# A minibinder for SecA, mutation by mutation

Our target is preprotein translocase subunit SecA from Bacillaceae, possibly a single domain of it: MNVVHFYENKTSLLNQLLVRIPAIDDNIHIKGRKAKVVEIIQVDDHKYHVNVIFEKITKKQPLTKDLGKKKR

We start from this 89-residue minibinder: SLFSAEEFEAAYDEVLEDYIEAIPDDEDDDDALFQDSINIAADAYLEKKLGGTMDDVPDDLLEELAPIVLAVYNKIEAKFRAAWARKRG

This is the structural model for those sequences.
Amino acid sequence: MNVVHFYENKTSLLNQLLVRIPAIDDNIHIKGRKAKVVEIIQVDDHKYHVNVIFEKITKKQPLTKDLGKKKR
Amino acid sequence: SLFSAEEFEAAYDEVLEDYIEAIPDDEDDDDALFQDSINIAADAYLEKKLGGTMDDVPDDLLEELAPIVLAVYNKIEAKFRAAWARKRG
């Protein structure tokens, strides 16, 4: 069980407990937005920092209502 | 010592049926859904216990919570799998 901190650039987005760490170039959803994993840094035996970049938004959408849960 | 595996399992039990009911019919990735349900329960447990979610608490509390979740991992997975099978059966 790993503690995973998700970041965009240097901005903290959310934290999760994950058994498996996402791979570079994986697509994931963070706060209702599609993001791509671009960097993974192991900071301790069971702790990771994962940097993402967000997909460009082509129209405005509420970021949280469609996912309503952890993916906000 | 701040967290309890029994308390976490109870928190998981409180969210599971509502979580399962809310899953869209076209969602098939039960492994991802199980991981998501754990983090929903962790947020609920921390909110009730400390007044903040995993995004709000100090990192060392997340490190304390991780082994607590692991201690009941097989039990909560079995509960999730049974509830998932009932919804999809």

Let's look at the site. The target's strands offer hydrophobic side chains, Val3, Leu14 and Leu17, among polar ones, His5, Asn15, Gln16 and Lys47, while its loops add Met1 and Val19. The binder meets this surface with helix 3, the preceding loop and Asn39 of helix 2. Every structure and outcome here comes from a computer prediction, and none has been confirmed by experiment.

Each mutant is built on the best design so far and compared with it.

## A66W

A66W ranks lower than the starting design. In binder helix 3, Ala66 rests against the target's Met1. Tryptophan also reaches the target's Leu17, but the binder shifts, bringing helix 2 into new contacts. The ring may be too bulky for the original fit, so more contact need not mean a better interface. We keep alanine.

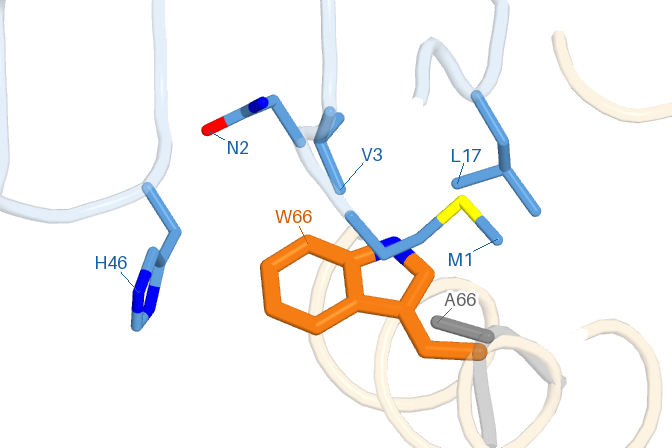
A66W, with the old side chain gray, the new one orange, and target residues including Met1, Val3 and Leu17 blue. Dashes in these pictures mark polar contacts in a single prediction; some don't hold up in repeat predictions, and the text doesn't count them.

## I40K and M54E

Together, I40K and M54E come out behind in the prediction. Position 40 in binder helix 2 has no stable contact either way. The binder's loop residue Met54, however, lies against target Leu17 and makes a backbone hydrogen bond to target Asn15. Glutamate does neither, the pose moves, and the binder's Asp55 loses its hold too. A charge may suit that leucine poorly, though we cannot separate the two mutations.

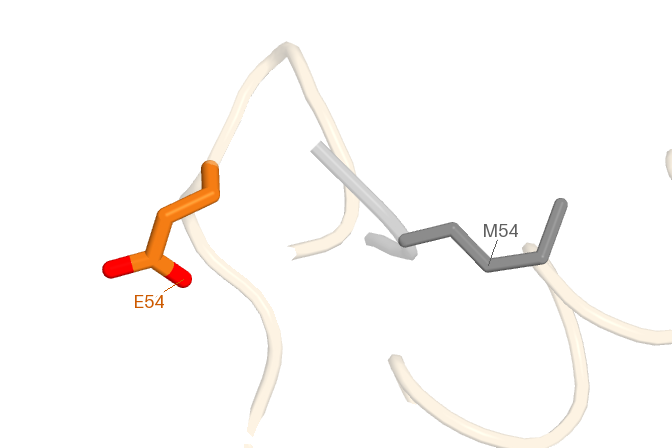
M54E, with no target residue near enough to draw.

## P58S and K75R

With P58S and K75R, the ranking hardly moves. Neither binder position, 58 in the loop or 75 in helix 3, engages the target steadily before or after, which may explain the tolerance. We stay with the starting design.

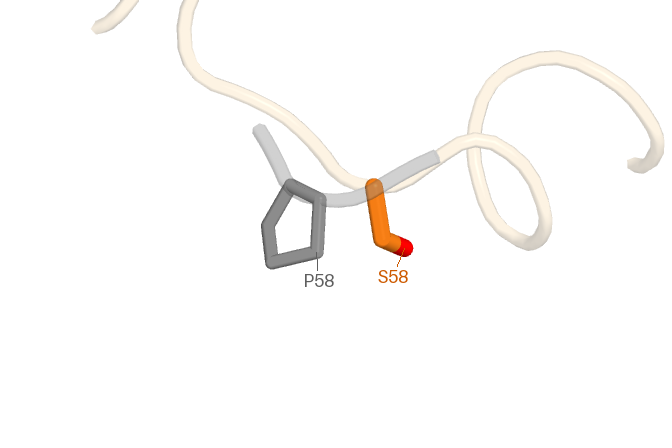
P58S, with no target residue within drawing range.

## G52A and V69I

The predicted effect of G52A with V69I is positive. Binder loop position 52 remains without a stable partner, while position 69 in helix 3 stays against the target's Met1, now with an extra carbon. Elsewhere, helix 2 picks up the target's Leu18, Ile30 and Lys31. Isoleucine may fill the space better, or alanine may stiffen the loop. We carry both forward.

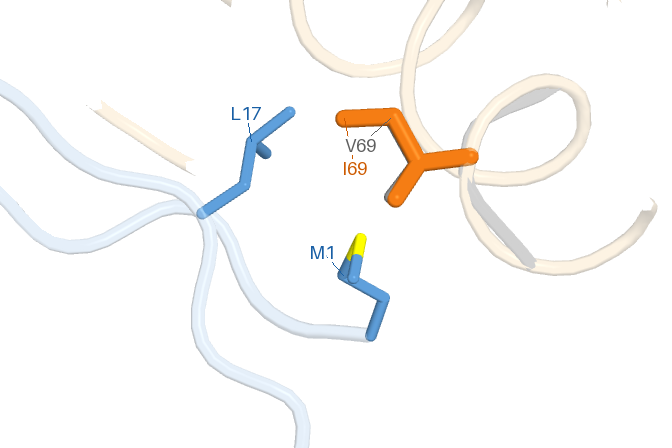
V69I beside the target's Met1 and Leu17.

## D59E and I69V

Combine D59E with I69V, and the mutant ranks far lower. In binder helix 3, Glu59 preserves aspartate's hydrogen bond to target His5 and salt bridge to target Lys47, and Val69 still meets target Met1. Some packing disappears elsewhere, including binder Ala66 against target Leu17. Side-chain length may affect how the helix sits, but the local contacts don't explain so large a drop.

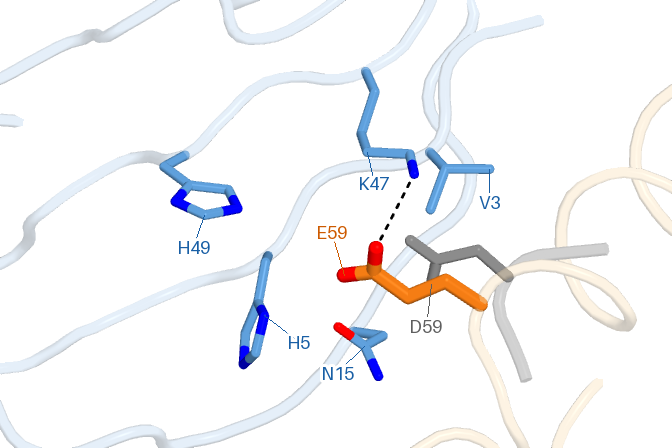
D59E among target residues including His5 and Lys47.

## D18R

D18R comes out about level with the best design so far. It reverses a charge in binder helix 1, where neither side chain holds on to the target, so the interface probably feels little of it. Asp18 stays.

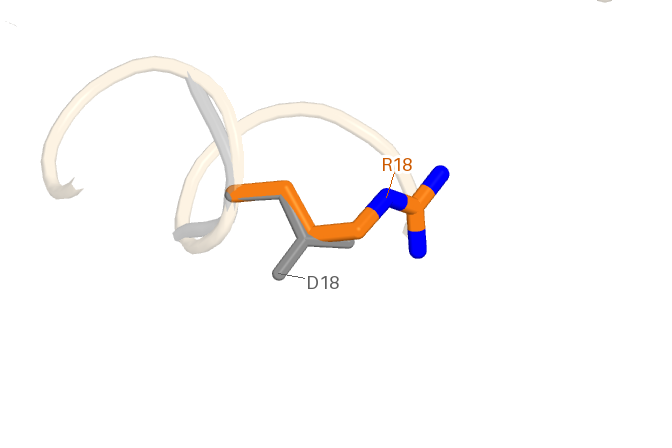
D18R, with no target residue close enough to show.

## D55N and E63L

The predicted effect of D55N with E63L is roughly neutral. In the binder loop, Asn55 keeps aspartate's contacts with target Leu14 and the Asn15 backbone, and adds a hydrogen bond to the target's Leu13 backbone. In helix 3, Glu63 only grazes the target, whereas leucine settles against its Val3 and His46. Lost packing at binder Ala66 and Tyr73 may offset these gains. Neither mutation is kept.

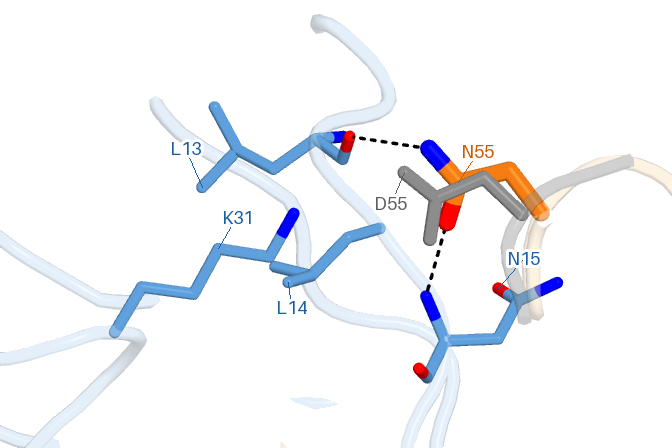
D55N with the target's Leu13, Leu14, Asn15 and Lys31.

## M54S and L70I

M54S and L70I leave the ranking much as it is. In helix 3, either residue at binder position 70 touches target Met1. Serine at 54 trades methionine's contacts with target Asn15, Gln16 and Leu17 for a hydrogen bond to target Lys31. Binder Asp55 lets go as well, but binder Val57 gains a backbone hydrogen bond to Asn15, so the loop may be compensating. We adopt neither.

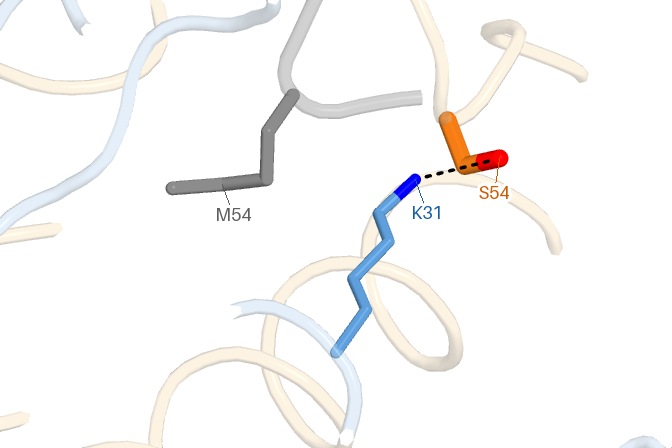
M54S next to the target's Lys31.

## D59N

By the score, D59N is about equal to the best design so far. The binder's Asp59 bonds to target His5 and Lys47, while the neutral amide merely brushes target Val3 and Lys47. We retain aspartate, but its salt bridge appears to matter less than we might expect, perhaps because exposed charges are also well satisfied by water.

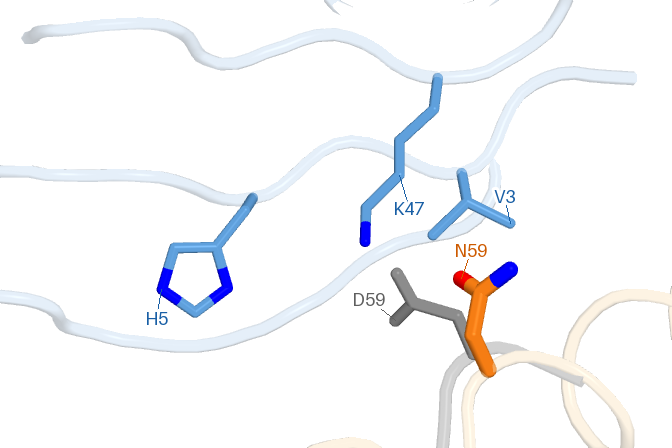
D59N facing the target's Val3, His5 and Lys47.

## D29N

D29N comes out ahead in the prediction. In a binder loop, Asp29 only skims the target's Asn27, whereas asparagine forms a hydrogen bond with that residue's backbone. An amide can donate a hydrogen bond and a carboxylate cannot, which plausibly explains the gain. This mutation stands alone, so it earns the credit, and we keep it.

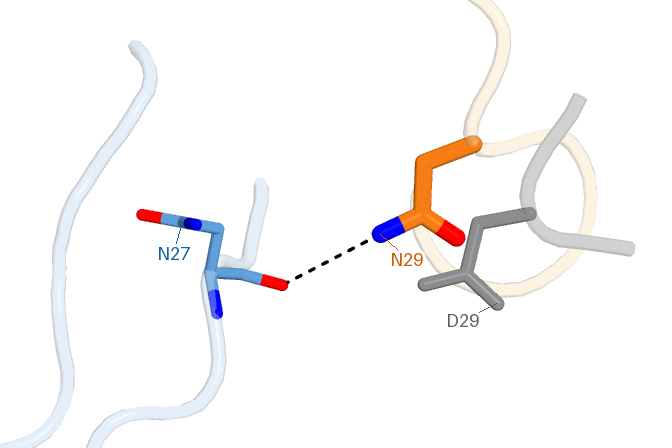
D29N alongside the target's Asn27.

## A52G and I69V

Restoring two starting residues, A52G and I69V, gives a mutant that is inferior by the score. Binder position 52 still lacks a partner, and 69 still touches target Met1, though binder Glu63 loses a salt bridge to target Lys47. This supports keeping Ala52 and Ile69 without telling us which matters more.

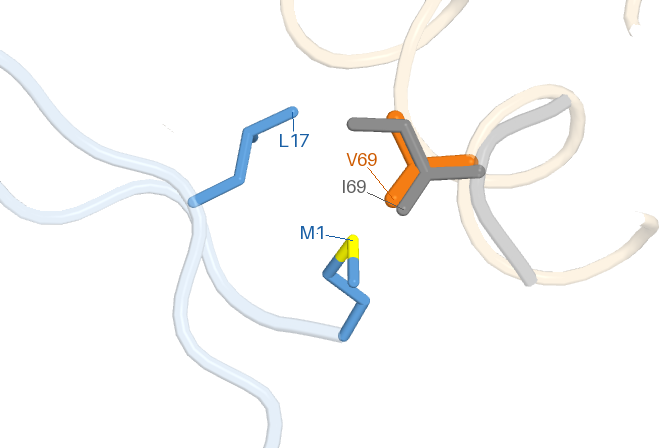
I69V near the target's Met1 and Leu17.

## M54K and A66T

For M54K with A66T, the predicted effect is negative. Lysine in the binder loop gives up methionine's backbone hydrogen bond to target Asn15 and its packing against target Gln16 and Leu17. In helix 3, Thr66 keeps target Met1 but also loses Leu17. Both mutations add polarity around that leucine, and either could be responsible.

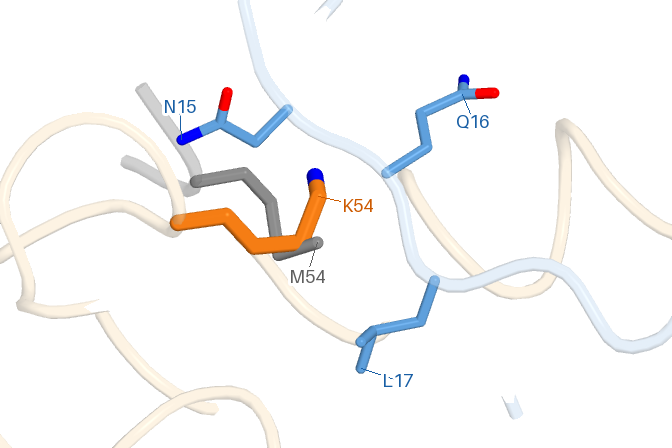
M54K with the target's Asn15, Gln16 and Leu17.

## E6A and D60E

E6A and D60E make little difference to the ranking. These binder positions, in helices 1 and 3, have no lasting target contact in either form. The salt bridge from binder Glu63 to target Lys47 disappears, suggesting that it is dispensable. We set the pair aside.

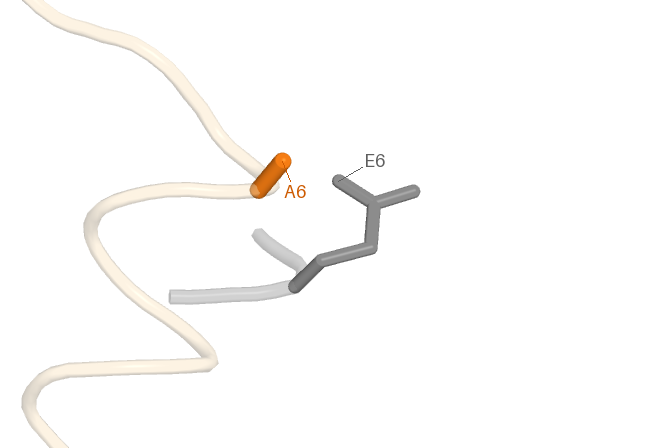
E6A, with no target residue close enough to appear.

## Y19E and N39S

The mutant carrying Y19E and N39S comes out far behind in the prediction. In binder helix 1, position 19 loses a faint touch on target His29. In helix 2, Ser39 still meets target Gln16 but lacks asparagine's hydrogen bond to the target's Leu17 backbone. Serine may be too short to reach, although replacing the tyrosine could also disturb the binder's own fold.

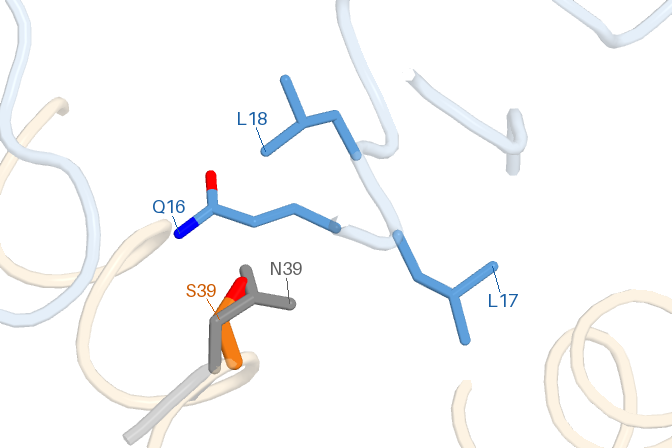
N39S beside the target's Gln16, Leu17 and Leu18.

## D36N and E63F

D36N with E63F is superior by the score. In binder helix 3, Phe63 exchanges the salt bridge to target Lys47 for packing against target Val3 and His46, reasonable partners for an aromatic ring. In helix 2, Asn36 abandons aspartate's contacts with the target stretch from His29 to Gly32. The pose shifts: binder Ile40 and Asp43 now meet target Arg72, the aspartate through a salt bridge. The gain could come from the ring, the new pose or both, and both mutations go forward.

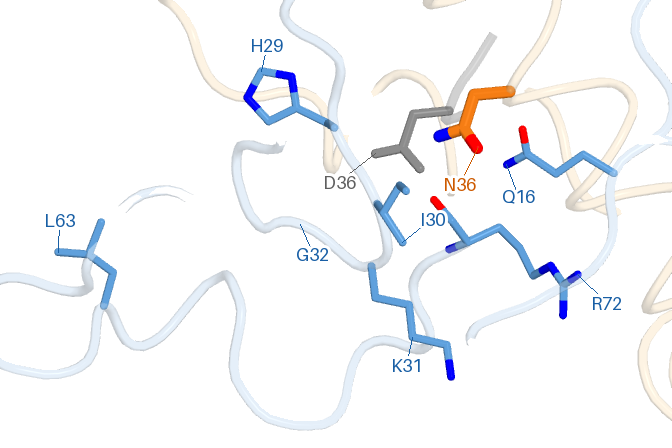
D36N with target residues including Gln16, His29, Lys31 and Arg72.

## D55I and L62W

D55I plus L62W ranks far lower. Beforehand, the binder's Asp55 touches target Leu14 and bonds to the target's Asn15 backbone and Arg72, while Leu62 in helix 3 rests on target Val3. The mutant cannot be placed reliably, so its contacts are unknown. Isoleucine's side chain cannot make those polar bonds and tryptophan may crowd the valine, but these explanations remain guesses.

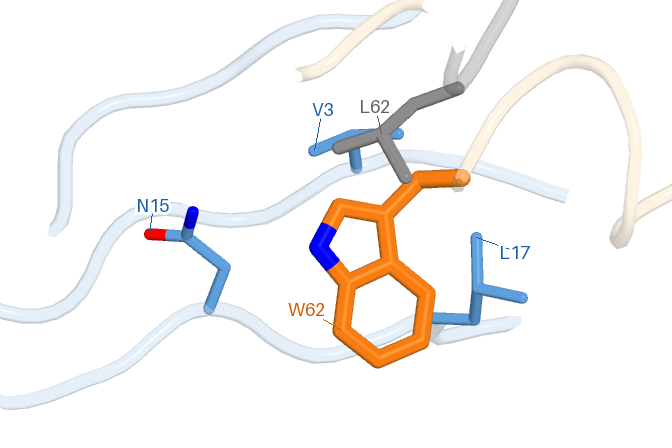
L62W with the target's Val3, Asn15 and Leu17.

## D43A and D55S

The predicted effect of D43A with D55S is strongly negative. Alanine in binder helix 2 removes salt bridges to target Lys70 and Arg72. Serine in the loop loses Arg72 and Leu14 on the target and scarcely reaches its Asn15. Binder Ile40 and Met54 lose contacts too. The two acids probably help hold the target's basic tail, though their separate contributions are unknown.

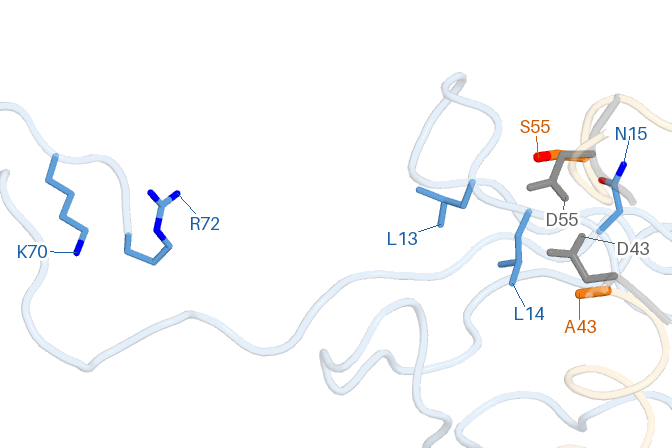
D55S and D43A with target residues including Leu14, Asn15, Lys70 and Arg72.

## D29N, D36N, G52A, E63F and V69I together

The best design overall is the one reached with D36N and E63F. It ranks far higher than the start, and its interface is predicted with confidence.

Here is its sequence: SLFSAEEFEAAYDEVLEDYIEAIPDDEDNDDALFQNSINIAADAYLEKKLGATMDDVPDDLLFELAPIILAVYNKIEAKFRAAWARKRG

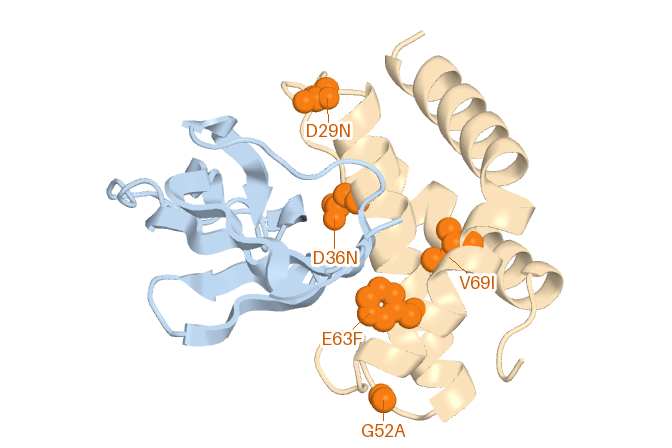
The whole final complex, with the target pale blue, the binder pale orange and side chains that differ from the start as orange spheres.

So what does this target want? The predictions favor a largely hydrophobic face on binder helix 3. Leu62 and Phe63 cover target Val3, with the ring also reaching target His46, and Leu65 meets target Leu17. A small Ala66 joins Ile69, Leu70 and Tyr73 around target Met1.

Beside that face, they favor hydrogen bonds to the target's backbone, from binder Asn39 to Leu17 and from binder Asp55 to Asn15, with the binder's Met54 lying across Gln16 and Leu17. In the final pose, acids at binder positions 43 and 55 pair with the target's basic tail, whereas the charge at 59 appears optional in an earlier pose. Asparagine at binder position 29 helps when introduced, although it is not among the final contacts.

As for what to avoid in the binder, the predictions argue most directly against tryptophan at 66. With less certainty, because these mutations come in pairs, they also disfavor a charge at 54, threonine at 66, a return to valine at 69, tryptophan at 62, serine or isoleucine at 55, and shorter side chains at 39 and 43.